Mutating a Helical Minibinder Against Dihydrofolate Reductase

The target is dihydrofolate reductase from an uncultured bacterium.

Target sequence: MPEIIESEIVKPEIIGIAAVAANGVIGASNDIPWRIPADWQRFKALTMGNVLIMGRKTFESIGKPLPGRTSIVVTRNTSVEIEGAMVVHSLEDALAEARKIEASEVFIIGGGELYTQAQHLADRLYVTEVHSAFEGDTYFAIEDPTTWTENKRVHHGTDERHIFPFDFVDYFRQE

Starting binder sequence: MSERERTIRLLIRYLYFNIDDMEYDVERAYQEGDVDLEEFIAEMEDNLKYMRKAIKKLKELAEKQ

All structures and binding outcomes here are computed predictions rather than measurements.

The first candidate is Arg9His + Tyr14Ser, both in the binder's first helix. Arg9 forms a salt bridge with target Asp31, while Tyr14 lies against target Ile62, Gly63 and Lys64 and hydrogen-bonds to the Gly63 backbone. Under these mutations, predicted affinity falls sharply. No reliable bound structure emerges. Shorter side chains may fail to reach either site, but the two effects cannot be separated.

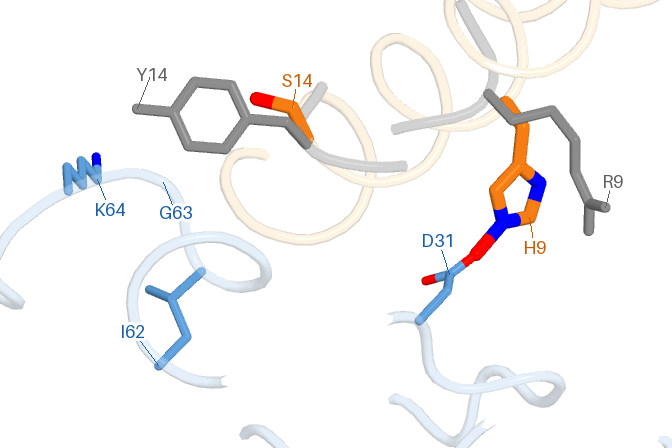
Arg9His + Tyr14Ser near target Asp31, Ile62, Gly63 and Lys64, with old side chains gray, new ones orange and target residues blue. Each close-up shows one of several predicted models, with close polar atoms joined by dashes; the text goes by what most predictions agree on, which may be fewer bonds.

Tyr50Asp, in the second helix, replaces a ring that rests against target Lys64. With this mutation, the binder is predicted to hold the target much less firmly. Its placement becomes uncertain. Although aspartate complements lysine's charge, the ring's broad contact with the lysine side chain probably matters more here.

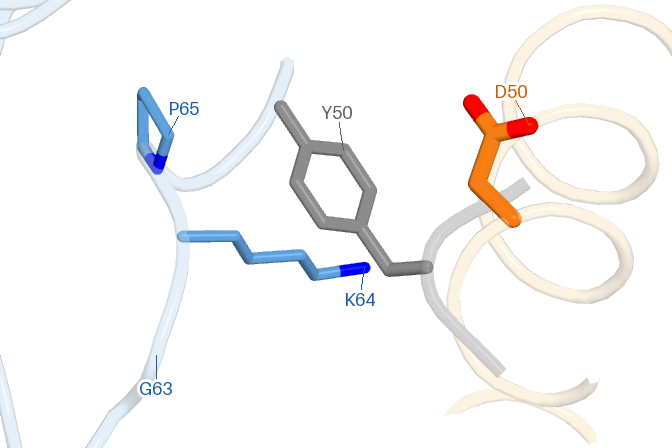
Tyr50Asp, laid onto the earlier design's pose, near target Gly63, Lys64 and Pro65.

Arg9Asn + Asp21Glu alters the binder's salt bridge to target Asp31 and a first-helix aspartate that touches target Trp40 and pairs with Lys44. Swapped into the running best, the pair severely impairs predicted binding. No dependable complex is obtained. Asparagine lacks arginine's charge and glutamate reaches farther than aspartate, so either could be responsible.

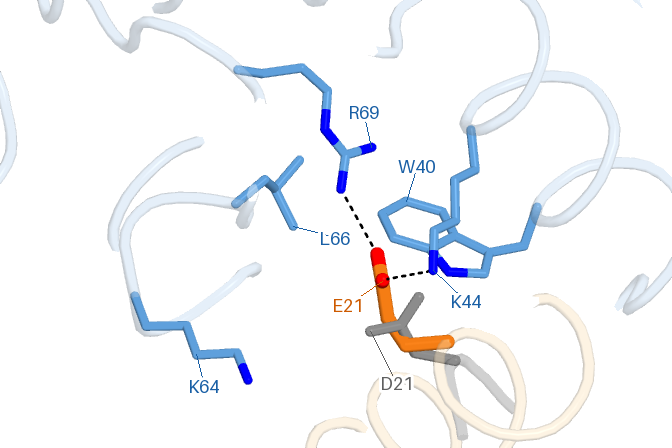
Asp21Glu near target Trp40, Lys44, Lys64, Leu66 and Arg69.

Arg13Asn + Phe17Leu changes two first-helix residues: Arg13 pairs with target Asp31, and Phe17 contacts target Ile62. Computed binding deteriorates versus the running best. The binder cannot be placed with confidence, leaving the cause unresolved. The starting design remains the running best.

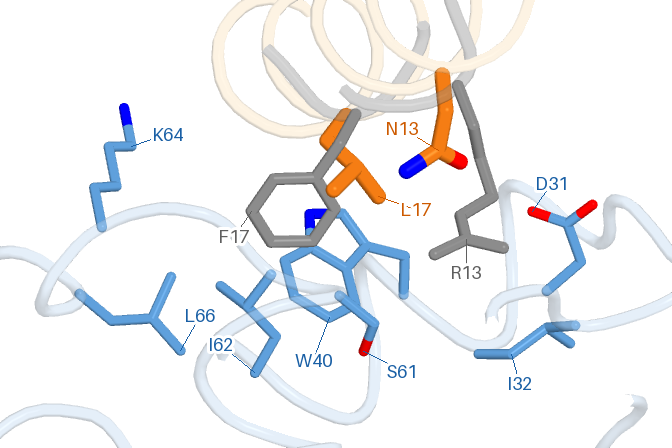
Arg13Asn + Phe17Leu near target Asp31, Ile32, Trp40, Ser61 and Ile62.

Tyr14Arg replaces the binder ring that lies along target Ile62, Gly63 and Lys64. Under this mutation, predicted affinity rises greatly. Arg14 keeps contact with Gly63 and hydrogen-bonds to the backbone of target Glu60. Glu60 lies near the end of a helix, where backbone carbonyls are often exposed, and a long, positively charged donor plausibly suits such a site. This candidate becomes the running best.

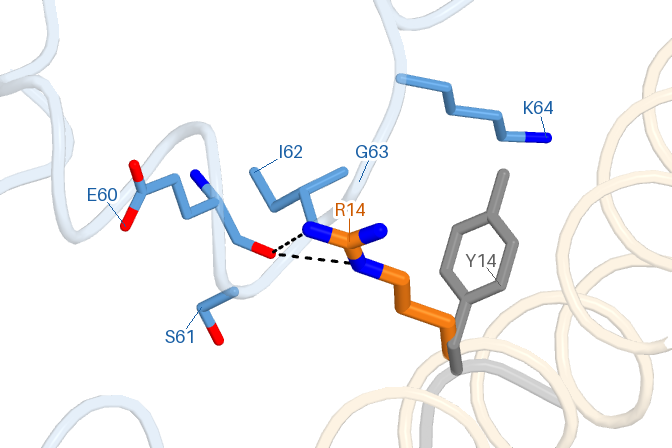
Tyr14Arg near target Glu60, Ser61, Ile62, Gly63 and Lys64.

Tyr16Thr shrinks a first-helix residue that leans on target Arg35. With it, the binder is expected to hold the target about as firmly. Threonine still touches Arg35, suggesting that this contact does not require a ring. The running best keeps Tyr16.

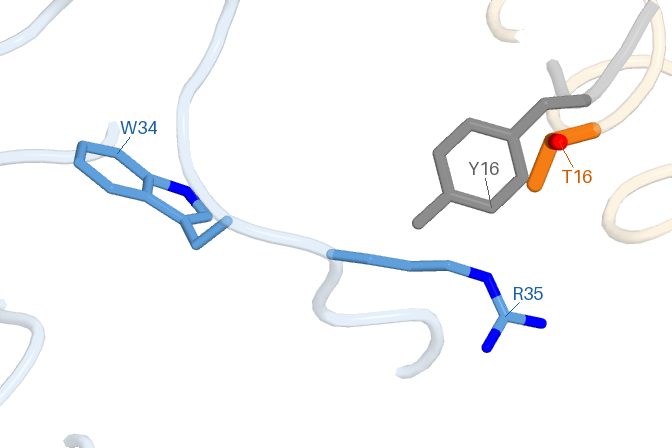
Tyr16Thr near target Trp34 and Arg35.

Asp46Arg reverses the charge of a second-helix residue that pairs with target Lys64 and touches Pro67. Swapped into the running best, it impairs modelled binding. Arg46 still touches Pro67, but the salt bridge disappears, as does that between binder Glu43 and target Lys44. New contacts, including a bridge from binder Asp21 to Lys64, do not compensate. Placing a positive charge beside Lys64 is the likely cost.

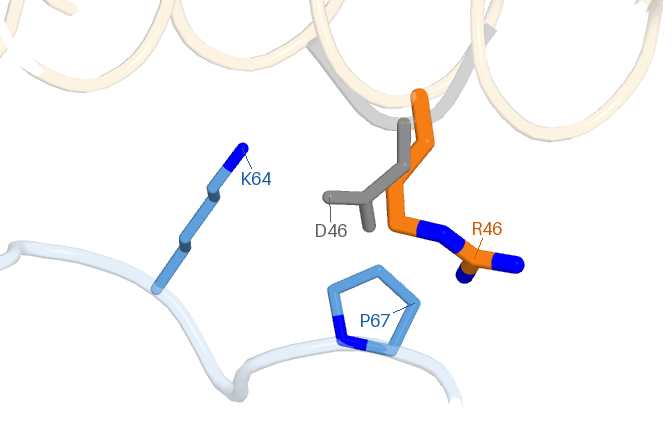
Asp46Arg near target Lys64 and Pro67.

Arg9Glu + Asp46Phe replaces the binder's salt-bridge partners for target Asp31 and Lys64. Predicted binding declines relative to the running best. Glu9 only grazes Asp31, while Phe46 settles against target Pro65 and Pro67. Repulsion between Glu9 and Asp31 could contribute, as could the loss of a polar group at position 46, but neither is isolated.

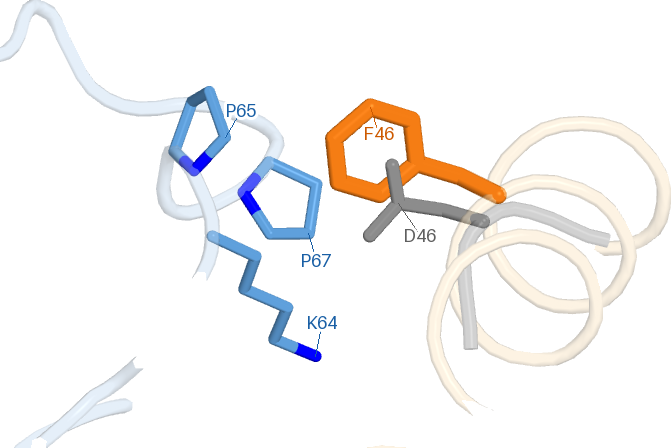
Asp46Phe near target Lys64, Pro65 and Pro67.

Asp46Tyr again replaces the binder aspartate beside target Lys64 and Pro67. Under this mutation, predicted affinity holds roughly steady. Tyr46 lies against Lys64, Pro65 and Pro67 and hydrogen-bonds to the Pro65 backbone, while binder Asp21 picks up a salt bridge to Lys64. These contacts appear to offset the lost ion pair. The mutation is not carried forward.

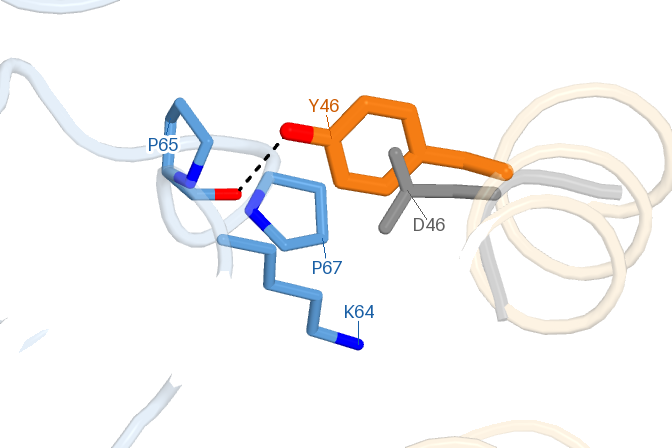
Asp46Tyr near target Lys64, Pro65 and Pro67.

Asp46Gln puts a neutral amide in place of the same partner of target Lys64. With it, the binder is predicted to grip about as firmly as the running best. Gln46 touches target Pro67 and, like tyrosine, hydrogen-bonds to the Pro65 backbone. An uncharged donor can apparently stand in for the salt bridge, though without a gain, so Asp46 stays.

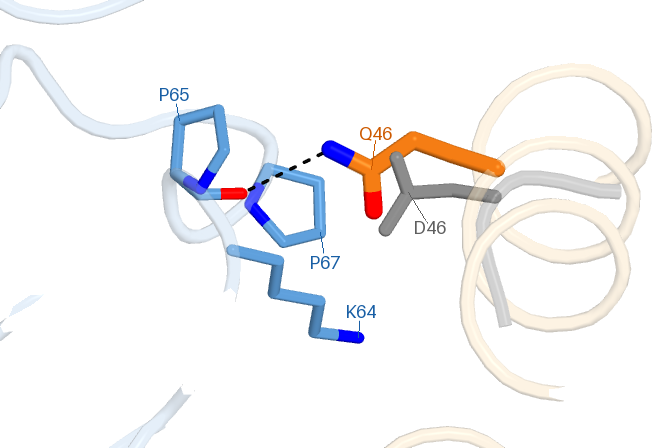
Asp46Gln near target Lys64, Pro65 and Pro67.

Arg14Phe removes the binder arginine that bonds to the backbone of target Glu60 and touches Gly63. Swapped into the running best, it greatly weakens predicted binding. Phe14 lies against Gly63 and Lys64 but cannot donate a hydrogen bond, and contacts gained elsewhere, including a salt bridge from binder Lys53 to target Glu83, do not make up the loss. With both rings faring worse than arginine, the site seems to favor a charged donor over aromatic bulk.

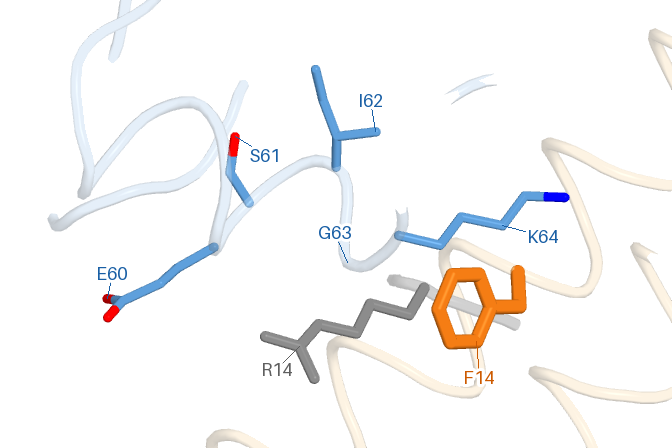
Arg14Phe near target Glu60, Ser61, Ile62, Gly63 and Lys64.

Leu10Tyr enlarges a first-helix residue that only brushes target Asn30, Glu60 and Ser61. Modelled binding deteriorates versus the running best. Tyr10 hydrogen-bonds to the Glu60 backbone, but binder Arg14 loses its own bond there, and binder Asn18 loses its bond to target Lys64. The tyrosine probably displaces a better partner, showing how a new contact can be a net loss.

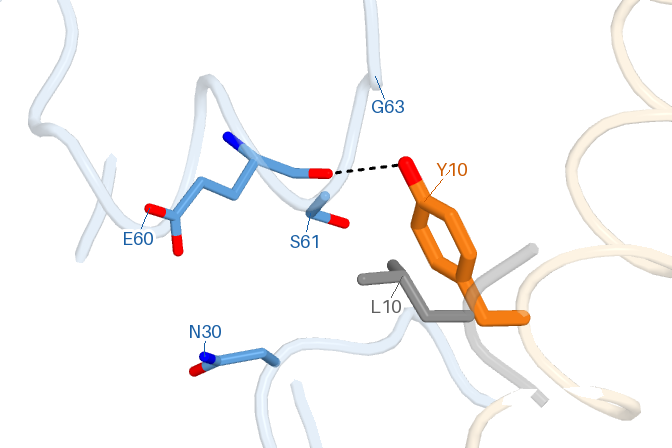
Leu10Tyr near target Asn30, Glu60, Ser61 and Gly63.

Asp21Val replaces the binder aspartate that touches target Trp40 and pairs with Lys44. Under this mutation, predicted affinity goes down. Valine preserves the Trp40 contact but cannot form the salt bridge. The missing charge is the likely cause, although valine's poor fit to helices may contribute.

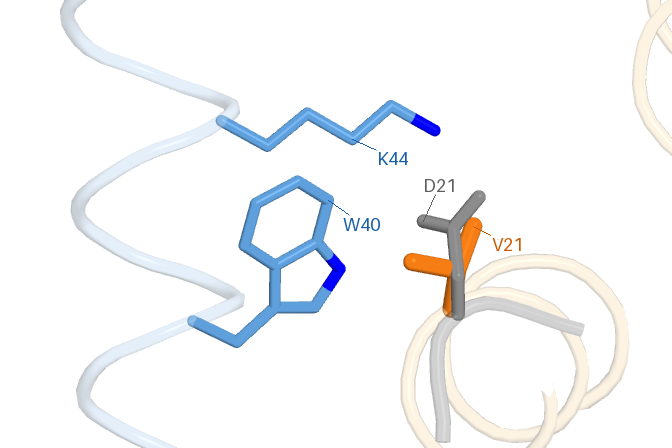
Asp21Val near target Trp40 and Lys44.

Arg13Ser shortens a binder residue that, in the running best, pairs with target Asp31 and hydrogen-bonds to Ser61 and the Asn30 backbone. With it, the binder is predicted to hold the target about as firmly. Ser13 makes no lasting target contact, so the arginine's interactions apparently add little, perhaps because water competes well for these polar groups. Arg13 is retained.

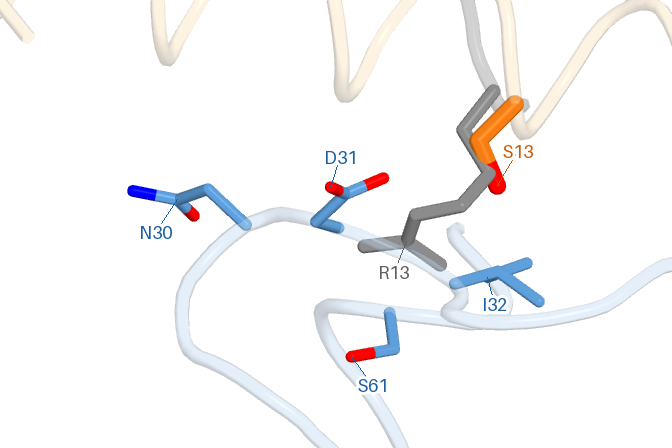
Arg13Ser near target Asn30, Asp31, Ile32 and Ser61.

Asp21Asn + Asp46Glu alters the binder's partners for target Lys44 and Lys64, which also touch Trp40 and Pro67, respectively. Swapped into the running best, the pair severely impairs computed binding. No trustworthy bound arrangement is found. Neutralizing position 21 fits the loss seen with valine, but the longer acid at position 46 may share responsibility.

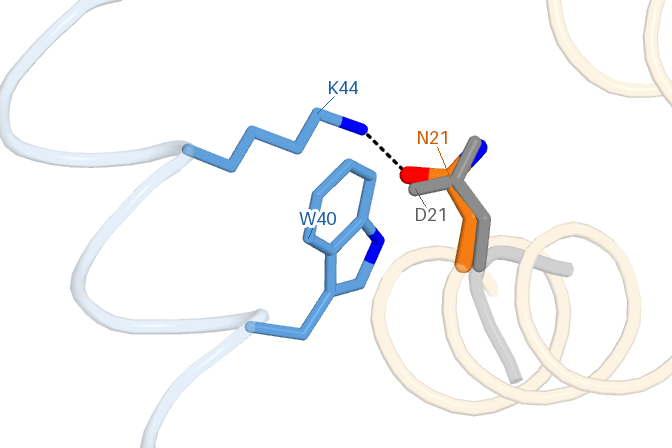
Asp21Asn near target Trp40 and Lys44.

Phe17Leu + Ala42Glu changes a binder ring that now sits against target Trp40, Ile62 and Leu66, and a second-helix alanine with no persistent target contact. Predicted binding improves over the running best. Leu17 rests against Trp40 and makes a backbone hydrogen bond with it, while Glu42 also lacks a persistent contact. Binder Asp20 gains a backbone hydrogen bond with target Gln41, and binder Arg13 gives up its bridge to Asp31. Leucine may let the helix sit closer, or glutamate may complement the nearby positive charge from a distance. Neither can take sole credit, particularly since Leu17 also appeared in a weaker candidate, paired with Asn13 before Arg14 was present. Both mutations are kept.

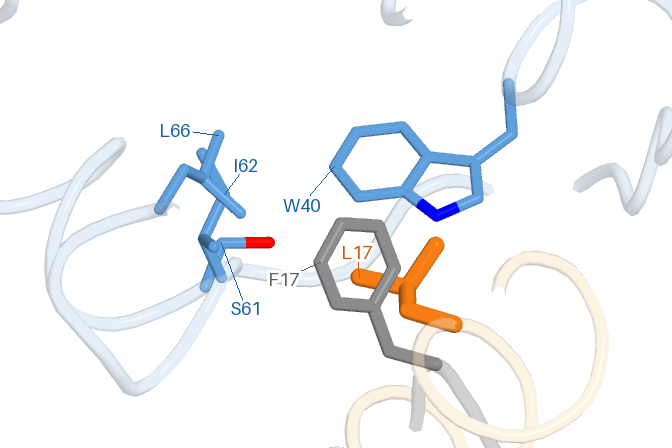
Phe17Leu near target Trp40, Ser61, Ile62 and Leu66.

The best design overall carries Tyr14Arg + Phe17Leu + Ala42Glu. It has a confidently modelled interface and is predicted to bind far better than the starting design.

Final binder sequence: MSERERTIRLLIRRLYLNIDDMEYDVERAYQEGDVDLEEFIEEMEDNLKYMRKAIKKLKELAEKQ

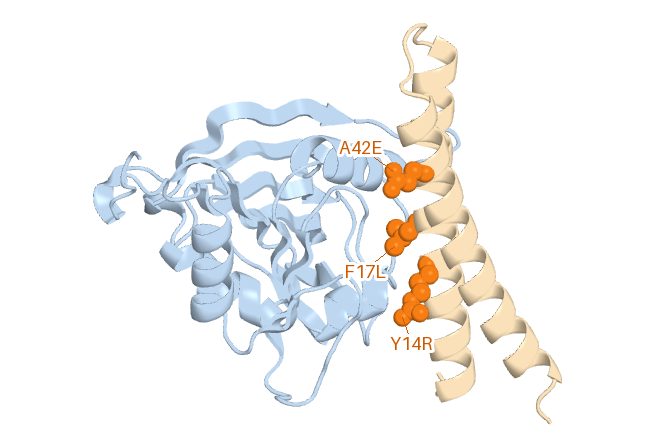
The final complex, with the target pale blue, the binder pale orange and the side chains changed by Tyr14Arg + Phe17Leu + Ala42Glu as orange spheres.

The predictions for this target favor a long, positive hydrogen-bond donor at binder position 14, reaching the backbone of target Glu60. They also favor aspartate at position 21 beside target Lys44 and tyrosine at position 50 against target Lys64. Leucine at position 17, against target Trp40, does well in company with Glu42. Arg9 is worth keeping opposite target Asp31, though it was never changed alone. Binder Asp20, Glu23, Asp25 and Glu43 form further salt bridges with target Arg35, Arg161 and Lys44, but their importance is untested.

Binder positions 13 and 16 tolerate serine and threonine, respectively, and position 46 accepts aspartate, glutamine or tyrosine. The predictions disfavor a positive charge at 46, an aromatic ring at 14, tyrosine at 10 competing with Arg14, loss of the acid at 21, and aspartate in place of the ring at 50.